The target chain ends in a leucine, a greasy side chain at the tip of a loop, and the starting binder gathered residues from all three of its helices around it. The target is a lipocalin-like domain-containing protein from Algoriphagus, possibly one domain of the full protein, and the binder is a 79-residue minibinder. Every structure and outcome described here was computed, and none was measured.

Target sequence: MKTVLLTFLFFLCYTLTFGQKLLGNWEWIENTEERSFRVTLFQDQDKSSSKSLIKGIHCGEYYNRGRVDCASTTSMILKPGELPNSWTGSINSNFSGETSKIRVTYIPDKDQLSWEIINPSGQFYFPHDAILKRENSL

Starting binder: MQELIDKAYEKVKKEFLEEVEKIKEEGYDSVKVELAFLEVFDKHKEKAVEPIKDKIKRNEAINIIQAEVYRRLKKLLSQ

This is the structural model for those sequences.
């Protein structure tokens, strides 16, 4: 009884901790002058909502900045996925206006994110797969 | 295009730096700084691309100007 309760409480704490770890400014570890990608993940300060939603804003630049796909307002919504370190949701391309399905996985031992597009839609200029690291801020 | 970027940069820079000072007084938060940039840019984006009439070209220009203005501000703050 107590062992099962403690395991359940640990799991709950574990999932809440990973949600907080997603928040921040992230950039592609393979950024170059030719191509780059960054995201800012955050939660609304309004605590009246009980949902565990993470919002995001992205900016992708391809072909030496010849193609730019950057949002000025919320472009991403993430919900907890099947695993505690996994989040799924959507990204709206500011280039095509199309919405793709995404998965973001927190990698605890490196403090990194695994980014993947699991259902691409339309033309966009951000990676299908990426490892993201914390970005130096403004 | 460079003229549009320069003009937008000067307008966004002034207001953005004021917001950064407020954020510093409350306790520096890099996410808040990022969101402040986007909020300030959003206010100015339509005027920045006013000369561009084609909807598709205007949207592309907004993206380019946003990225370039952000890059200049990041460089400014790192000095």
């Amino acid at each position: 009884m107590k062992t099962v309760l403690l395991t359940f409480l640990f799991f709950l704490c574990y999932t809440l901790t990973f949600g907080q770890k997603l928040l921040g400014n992230w950039e592609w570890i393979e950024n170059t002058e030719e191509r780059s990608f960054r995201v800012t993940l955050f939660q609304d300060q309004d605590k009246s909502s009980s949902k565990s939603l993470i919002k995001g804003i992205h900016c992708g630049e391809y072909y030496n900045r010849g193609r730019v796909d950057c949002a000025s307002t919320t472009s991403m919504i993430l919900k907890p996925g099947e695993l505690p370190n996994s989040w799924t949701g959507s990204i709206n391309s500011n280039f095509s206006g199309e919405t793709s399905k995404i998965r973001v996985t927190y990698i605890p031992d490196k403090d990194q994110l695994s980014w993947e597009i699991i259902n691409p839609s339309g033309q966009f200029y951000f990676p299908h797969d990426a490892i993201l690291k914390r970005e130096n801020s403004l | 295009m460079q003229e549009l970027i320069d003009k937008a940069y000067e307008k966004v820079k002034k207001e953005f730096l004021e917001e950064v000072e407020k954020i510093k007084e409350e306790g520096y938060d890099s996410v808040k700084v990022e969101l402040a940039f986007l909020e300030v840019f959003d206010k100015h984006k339509e005027k920045a691309v006013e000369p561009i009439k084609d909807k598709i070209k205007r949207n592309e220009a907004i993206n380019i100007i946003q990225a370039e203005v952000y890059r200049r501000l990041k460089k400014l703050l790192s000095q």

That leucine is the target's L138. Beside it, the binder's helix 2 lay across strands bearing the target's T40, F42 and I57, while helix 3 reached toward its E61, R65 and V68. Each mutant was made from the best design so far and compared with it.

## F37N

The F37N mutant was predicted to bind about as tightly as the start, and it was not kept. In helix 2, F37 had only grazed the target's L138, and asparagine found no lasting partner. The binder's F16, Y28 and V33 lost contacts with L138, while its D42 and Y70 gained hydrogen bonds to the target's S72 and R38. These changes may have offset each other.

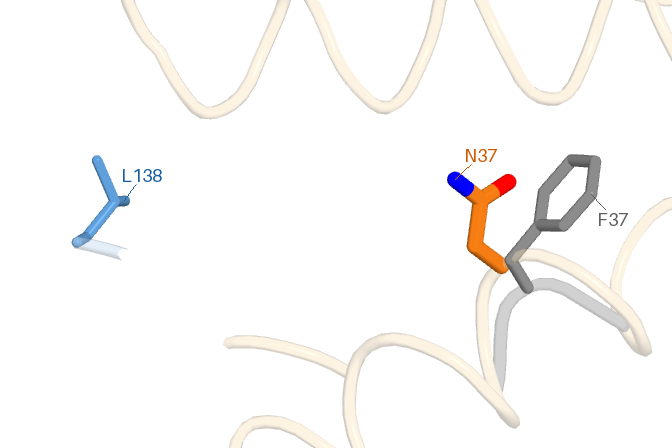
F37N near the target's L138, with the old side chain in gray, the new one in orange and target residues in blue. In every panel, a dashed line is a polar contact in that particular model; some don't hold up in repeat predictions, and the text doesn't count them.

## L35K

With L35K, the design was far inferior by the score. This helix 2 leucine had rested against the target's F42, and with lysine the binder could no longer be placed with confidence. A charged group is probably a poor substitute for a leucine covering an aromatic ring.

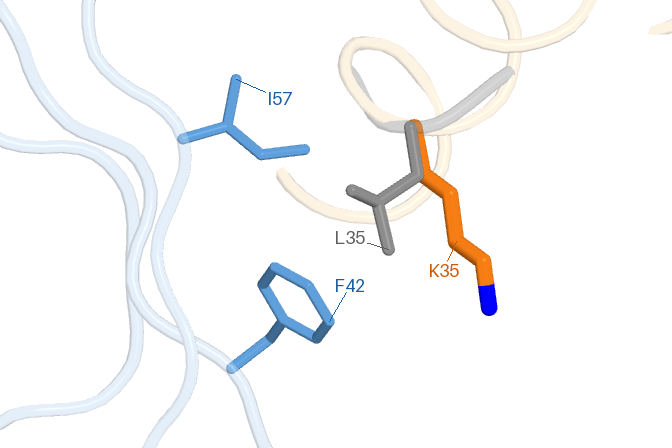
L35K laid onto the earlier design's pose, with the target's F42 and I57.

## V31N

Predicted binding was much weaker for V31N. Near the start of helix 2, valine had fitted against the target's G24 and T40, whereas the mutant had no reliable docking position. Glycine leaves room for a compact nonpolar neighbour, and an amide there may shed water without finding hydrogen bonds to replace it.

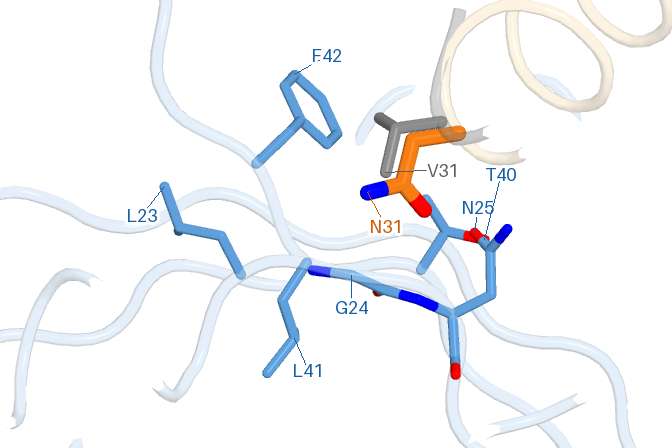
V31N laid onto the earlier design's pose, among the target's L23, G24, N25, T40, L41 and F42.

## L77Y

L77Y left the score essentially unchanged and was set aside. Near the end of helix 3, tyrosine leaned on the target's L138 as leucine had. In this design the ring seemed to fit without adding anything.

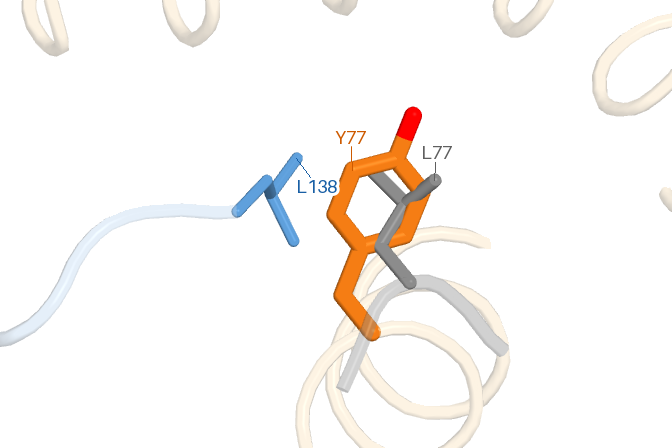
L77Y beside the target's L138.

## R71M

The R71M mutant was predicted to bind more weakly. On helix 3, R71 had formed a salt bridge with the target's E61, while also touching the like-charged R65. With methionine, the binder's placement became uncertain. The salt bridge was probably worth more than any relief from that repulsion.

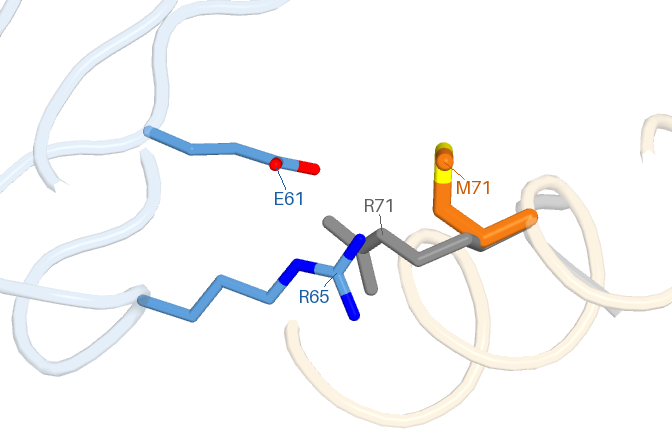
R71M with the target's E61 and R65.

## V33I

By the score, V33I was level with the start, which remained the best design so far. Both side chains touched the target's L138 from helix 2, so the extra carbon brought no new partner. The binder's Y70 gained a hydrogen bond to the target's R38, and its Y28 lost one to the L138 backbone.

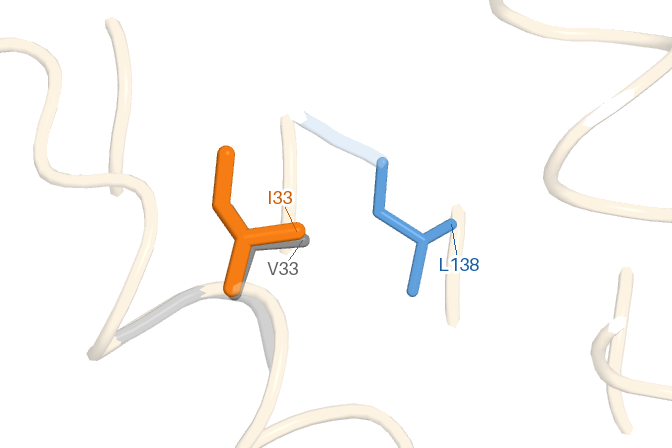
V33I next to the target's L138.

## L77W

L77W was predicted to bind far more weakly. Leucine's contact with the target's L138 gave way to a complex with no dependable arrangement. Since tyrosine had been tolerated in this same design, tryptophan's larger double ring may have exceeded the available room.

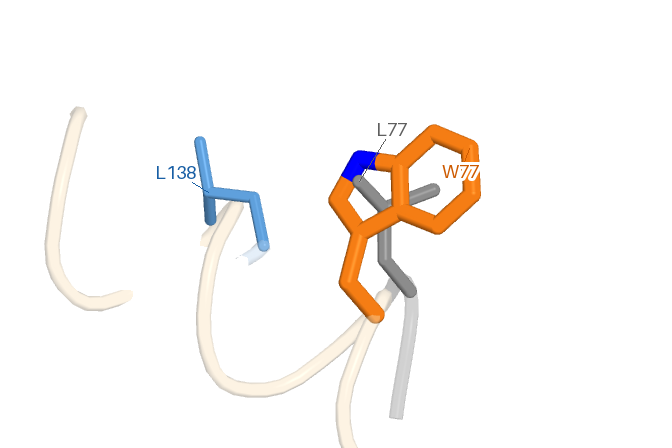
L77W laid onto the earlier design's pose, near the target's L138.

## L38A

L38A was predicted to bind much more tightly and became the best design so far. In helix 2, leucine had touched the target's I57, whereas alanine sat against its S72. The binder's D42 gained a hydrogen bond to S72, and its E34 now touched L138 and hydrogen-bonded to that residue's backbone.

There were losses too: the binder's N63 gave up a hydrogen bond to the target's N94, and its E68 a salt bridge with R65. Even so, the smaller side chain may have let the helix settle more comfortably. A hydrophobic contact can look useful while holding its neighbours out of position.

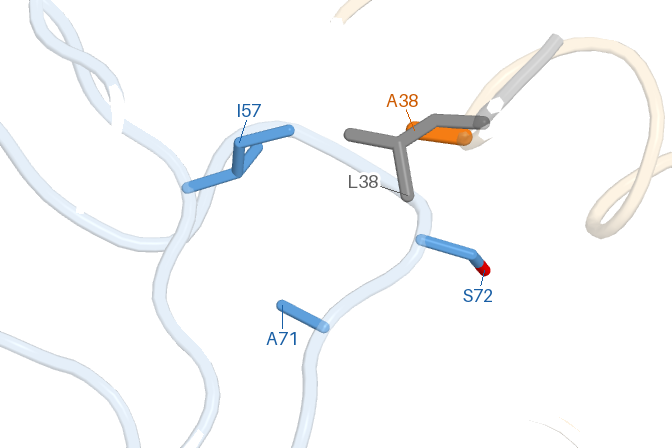
L38A with the target's I57, A71 and S72.

## L77Y with A38 in place

Added to the L38A design, L77Y was far inferior by the score and was discarded. Tyrosine failed to hold leucine's contact with the target's L138, and the binder shifted. Its E34 came away from L138, its Q66 from the target's C70, and its E60 lost a salt bridge with the target's R67.

This mutation had been harmless earlier. Perhaps the fit that came with A38 left less room for a ring, so tolerance in one design did not transfer to another.

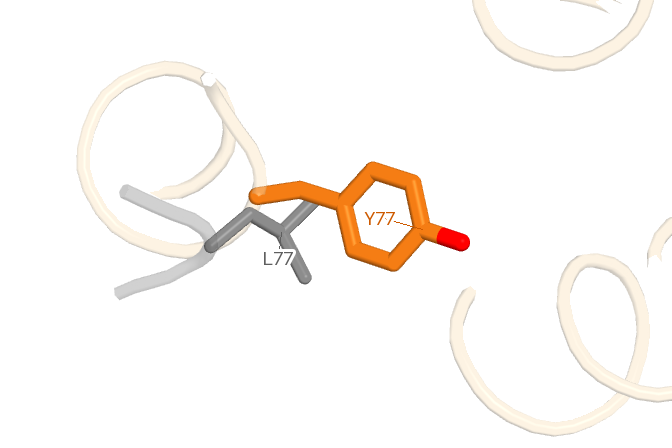
L77Y, with the old binder laid onto the new pose and no target residue close enough to be drawn.

## A67L

Predicted binding tightened with A67L, which was carried forward alongside L38A. On helix 3, alanine had touched the target's E61, and leucine kept that contact while also reaching V68. It probably filled spare space against a nonpolar side chain. The binder's E68 regained its salt bridge with the target's R65, although its E60 lost the one with R67.

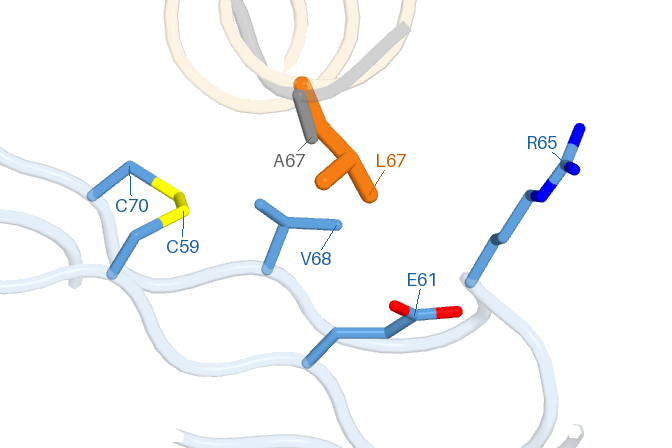
A67L among the target's C59, E61, R65, V68 and C70.

## Y70R

Y70R made no real difference to the score, so tyrosine stayed. Both residues lay against the target's R38 and L138 from helix 3. Arginine added a salt bridge with the target's E135 but brought a positive charge close to R38, and the effects may have cancelled. The binder's N59 and N63 also lost hydrogen bonds to the target backbone at F95 and N94, and its Q66 left the target's C70.

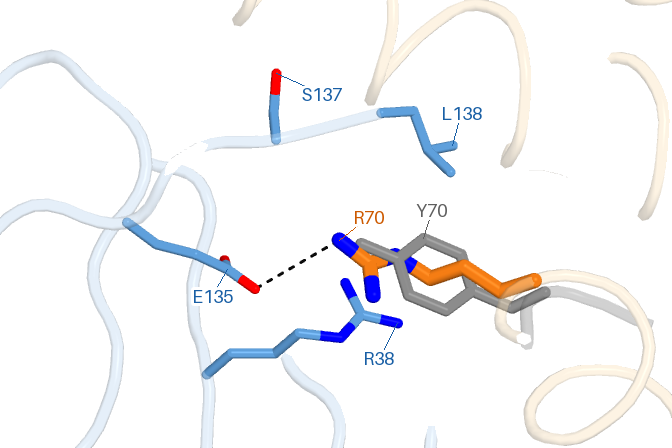
Y70R with the target's R38, E135, S137 and L138.

## E68M

The E68M mutant was superior by the score and became the best design so far. On helix 3, glutamate had both touched the target's R65 and formed a salt bridge with it. Methionine kept only the packing, and the binder's R71 was no longer close to the like charge of R65.

Arginine has a hydrocarbon stem that suits a flexible nonpolar partner. That fit, or the eased repulsion, may have outweighed the lost charge pair.

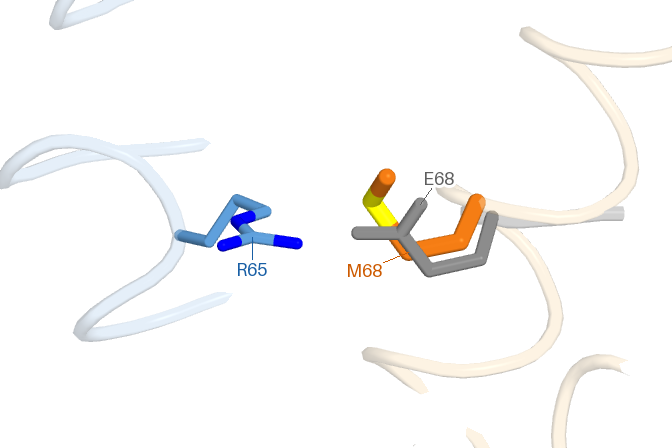
E68M against the target's R65.

## I64M

I64M was predicted to bind about as well as the best design so far and was not adopted. This helix 3 position traded contact with the target's V68 for contact with R65. The binder's D42 picked up the target's T73, while its R71 again came near R65. The exchange apparently brought no net benefit.

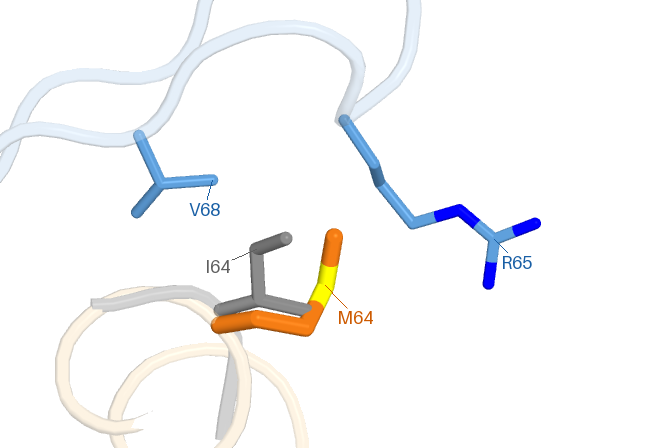
I64M with the target's R65 and V68.

## V33I with A38, L67 and M68 in place

In this later design, V33I again left predicted binding about where it was, and valine was retained. Isoleucine simply took over the contact with the target's L138, suggesting that either branched side chain can serve.

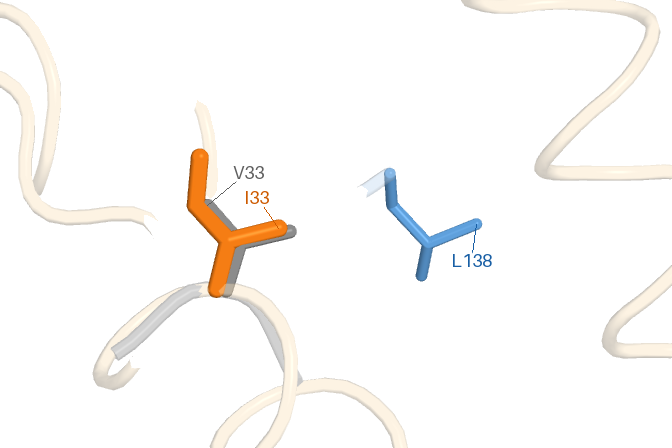
V33I beside the target's L138.

## L35A

L35A was predicted to bind much more weakly. By now the binder's L35 lay against both F42 and I57 of the target, and with alanine no trustworthy arrangement emerged. Taken with L35K, this suggests that the position needs both bulk and nonpolar character.

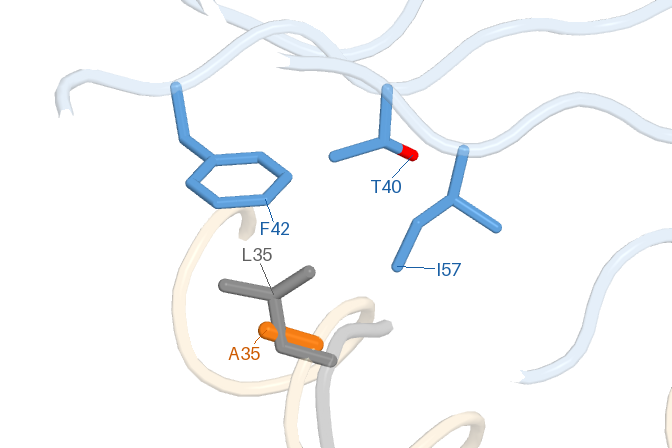
L35A laid onto the earlier design's pose, with the target's T40, F42 and I57.

## F41L

By the score, F41L was inferior, and it was dropped. Both side chains merely brushed the target's S72 from helix 2, so their own contacts do not explain the decline. However, the binder's Q66 lost its contact with S72 and its hydrogen bond to the target's A71 backbone. Phenylalanine may help to hold helix 3 in place.

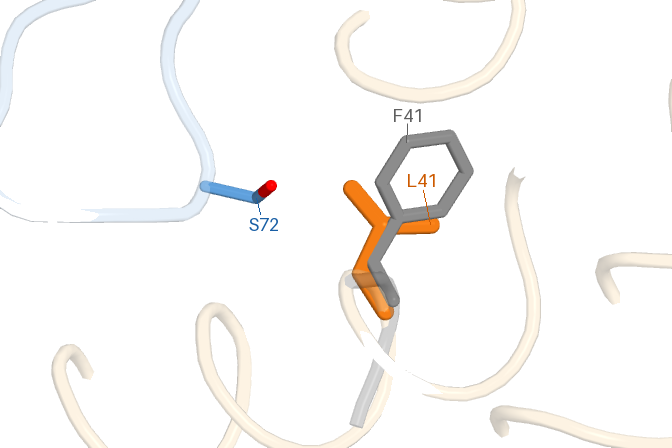
F41L near the target's S72.

## What the target wants

The best design overall was L38A/A67L/E68M, predicted to bind far more tightly than the start and with a confidently modelled interface.

Final binder: MQELIDKAYEKVKKEFLEEVEKIKEEGYDSVKVELAFAEVFDKHKEKAVEPIKDKIKRNEAINIIQLMVYRRLKKLLSQ

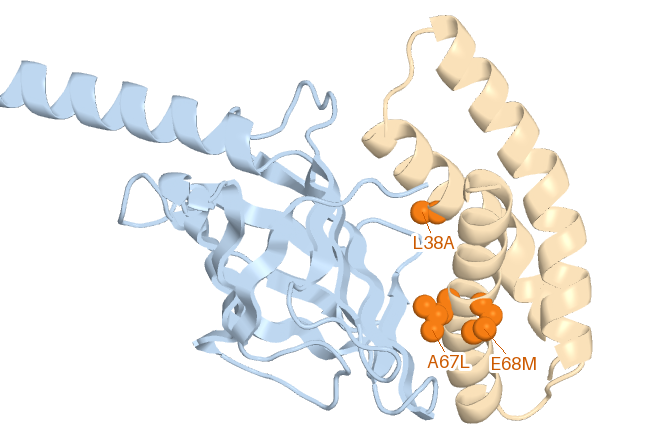
The final complex, with the target in pale blue, the binder in pale orange and the side chains that differ from the start as orange spheres.

On the binder's helix 2, the predictions favor compact, nonpolar V31 against the target's G24 and T40, and a full-sized hydrophobe, L35, over its F42 and I57. They favor a small residue at binder position 38, near the target's S72, and phenylalanine over leucine at 41.

On helix 3, they favor L67 reaching the target's V68, M68 along its R65, and positively charged R71 paired with its E61. Around the target's L138, leucine was the safest choice at binder position 77, while positions 33, 37 and 70 accepted the substitutions tried without gain.

The changes to avoid, according to these predictions, are a polar residue at binder position 31, charge or lost bulk at 35, loss of the charge at 71, and large aromatic rings at 77, especially with A38 in place.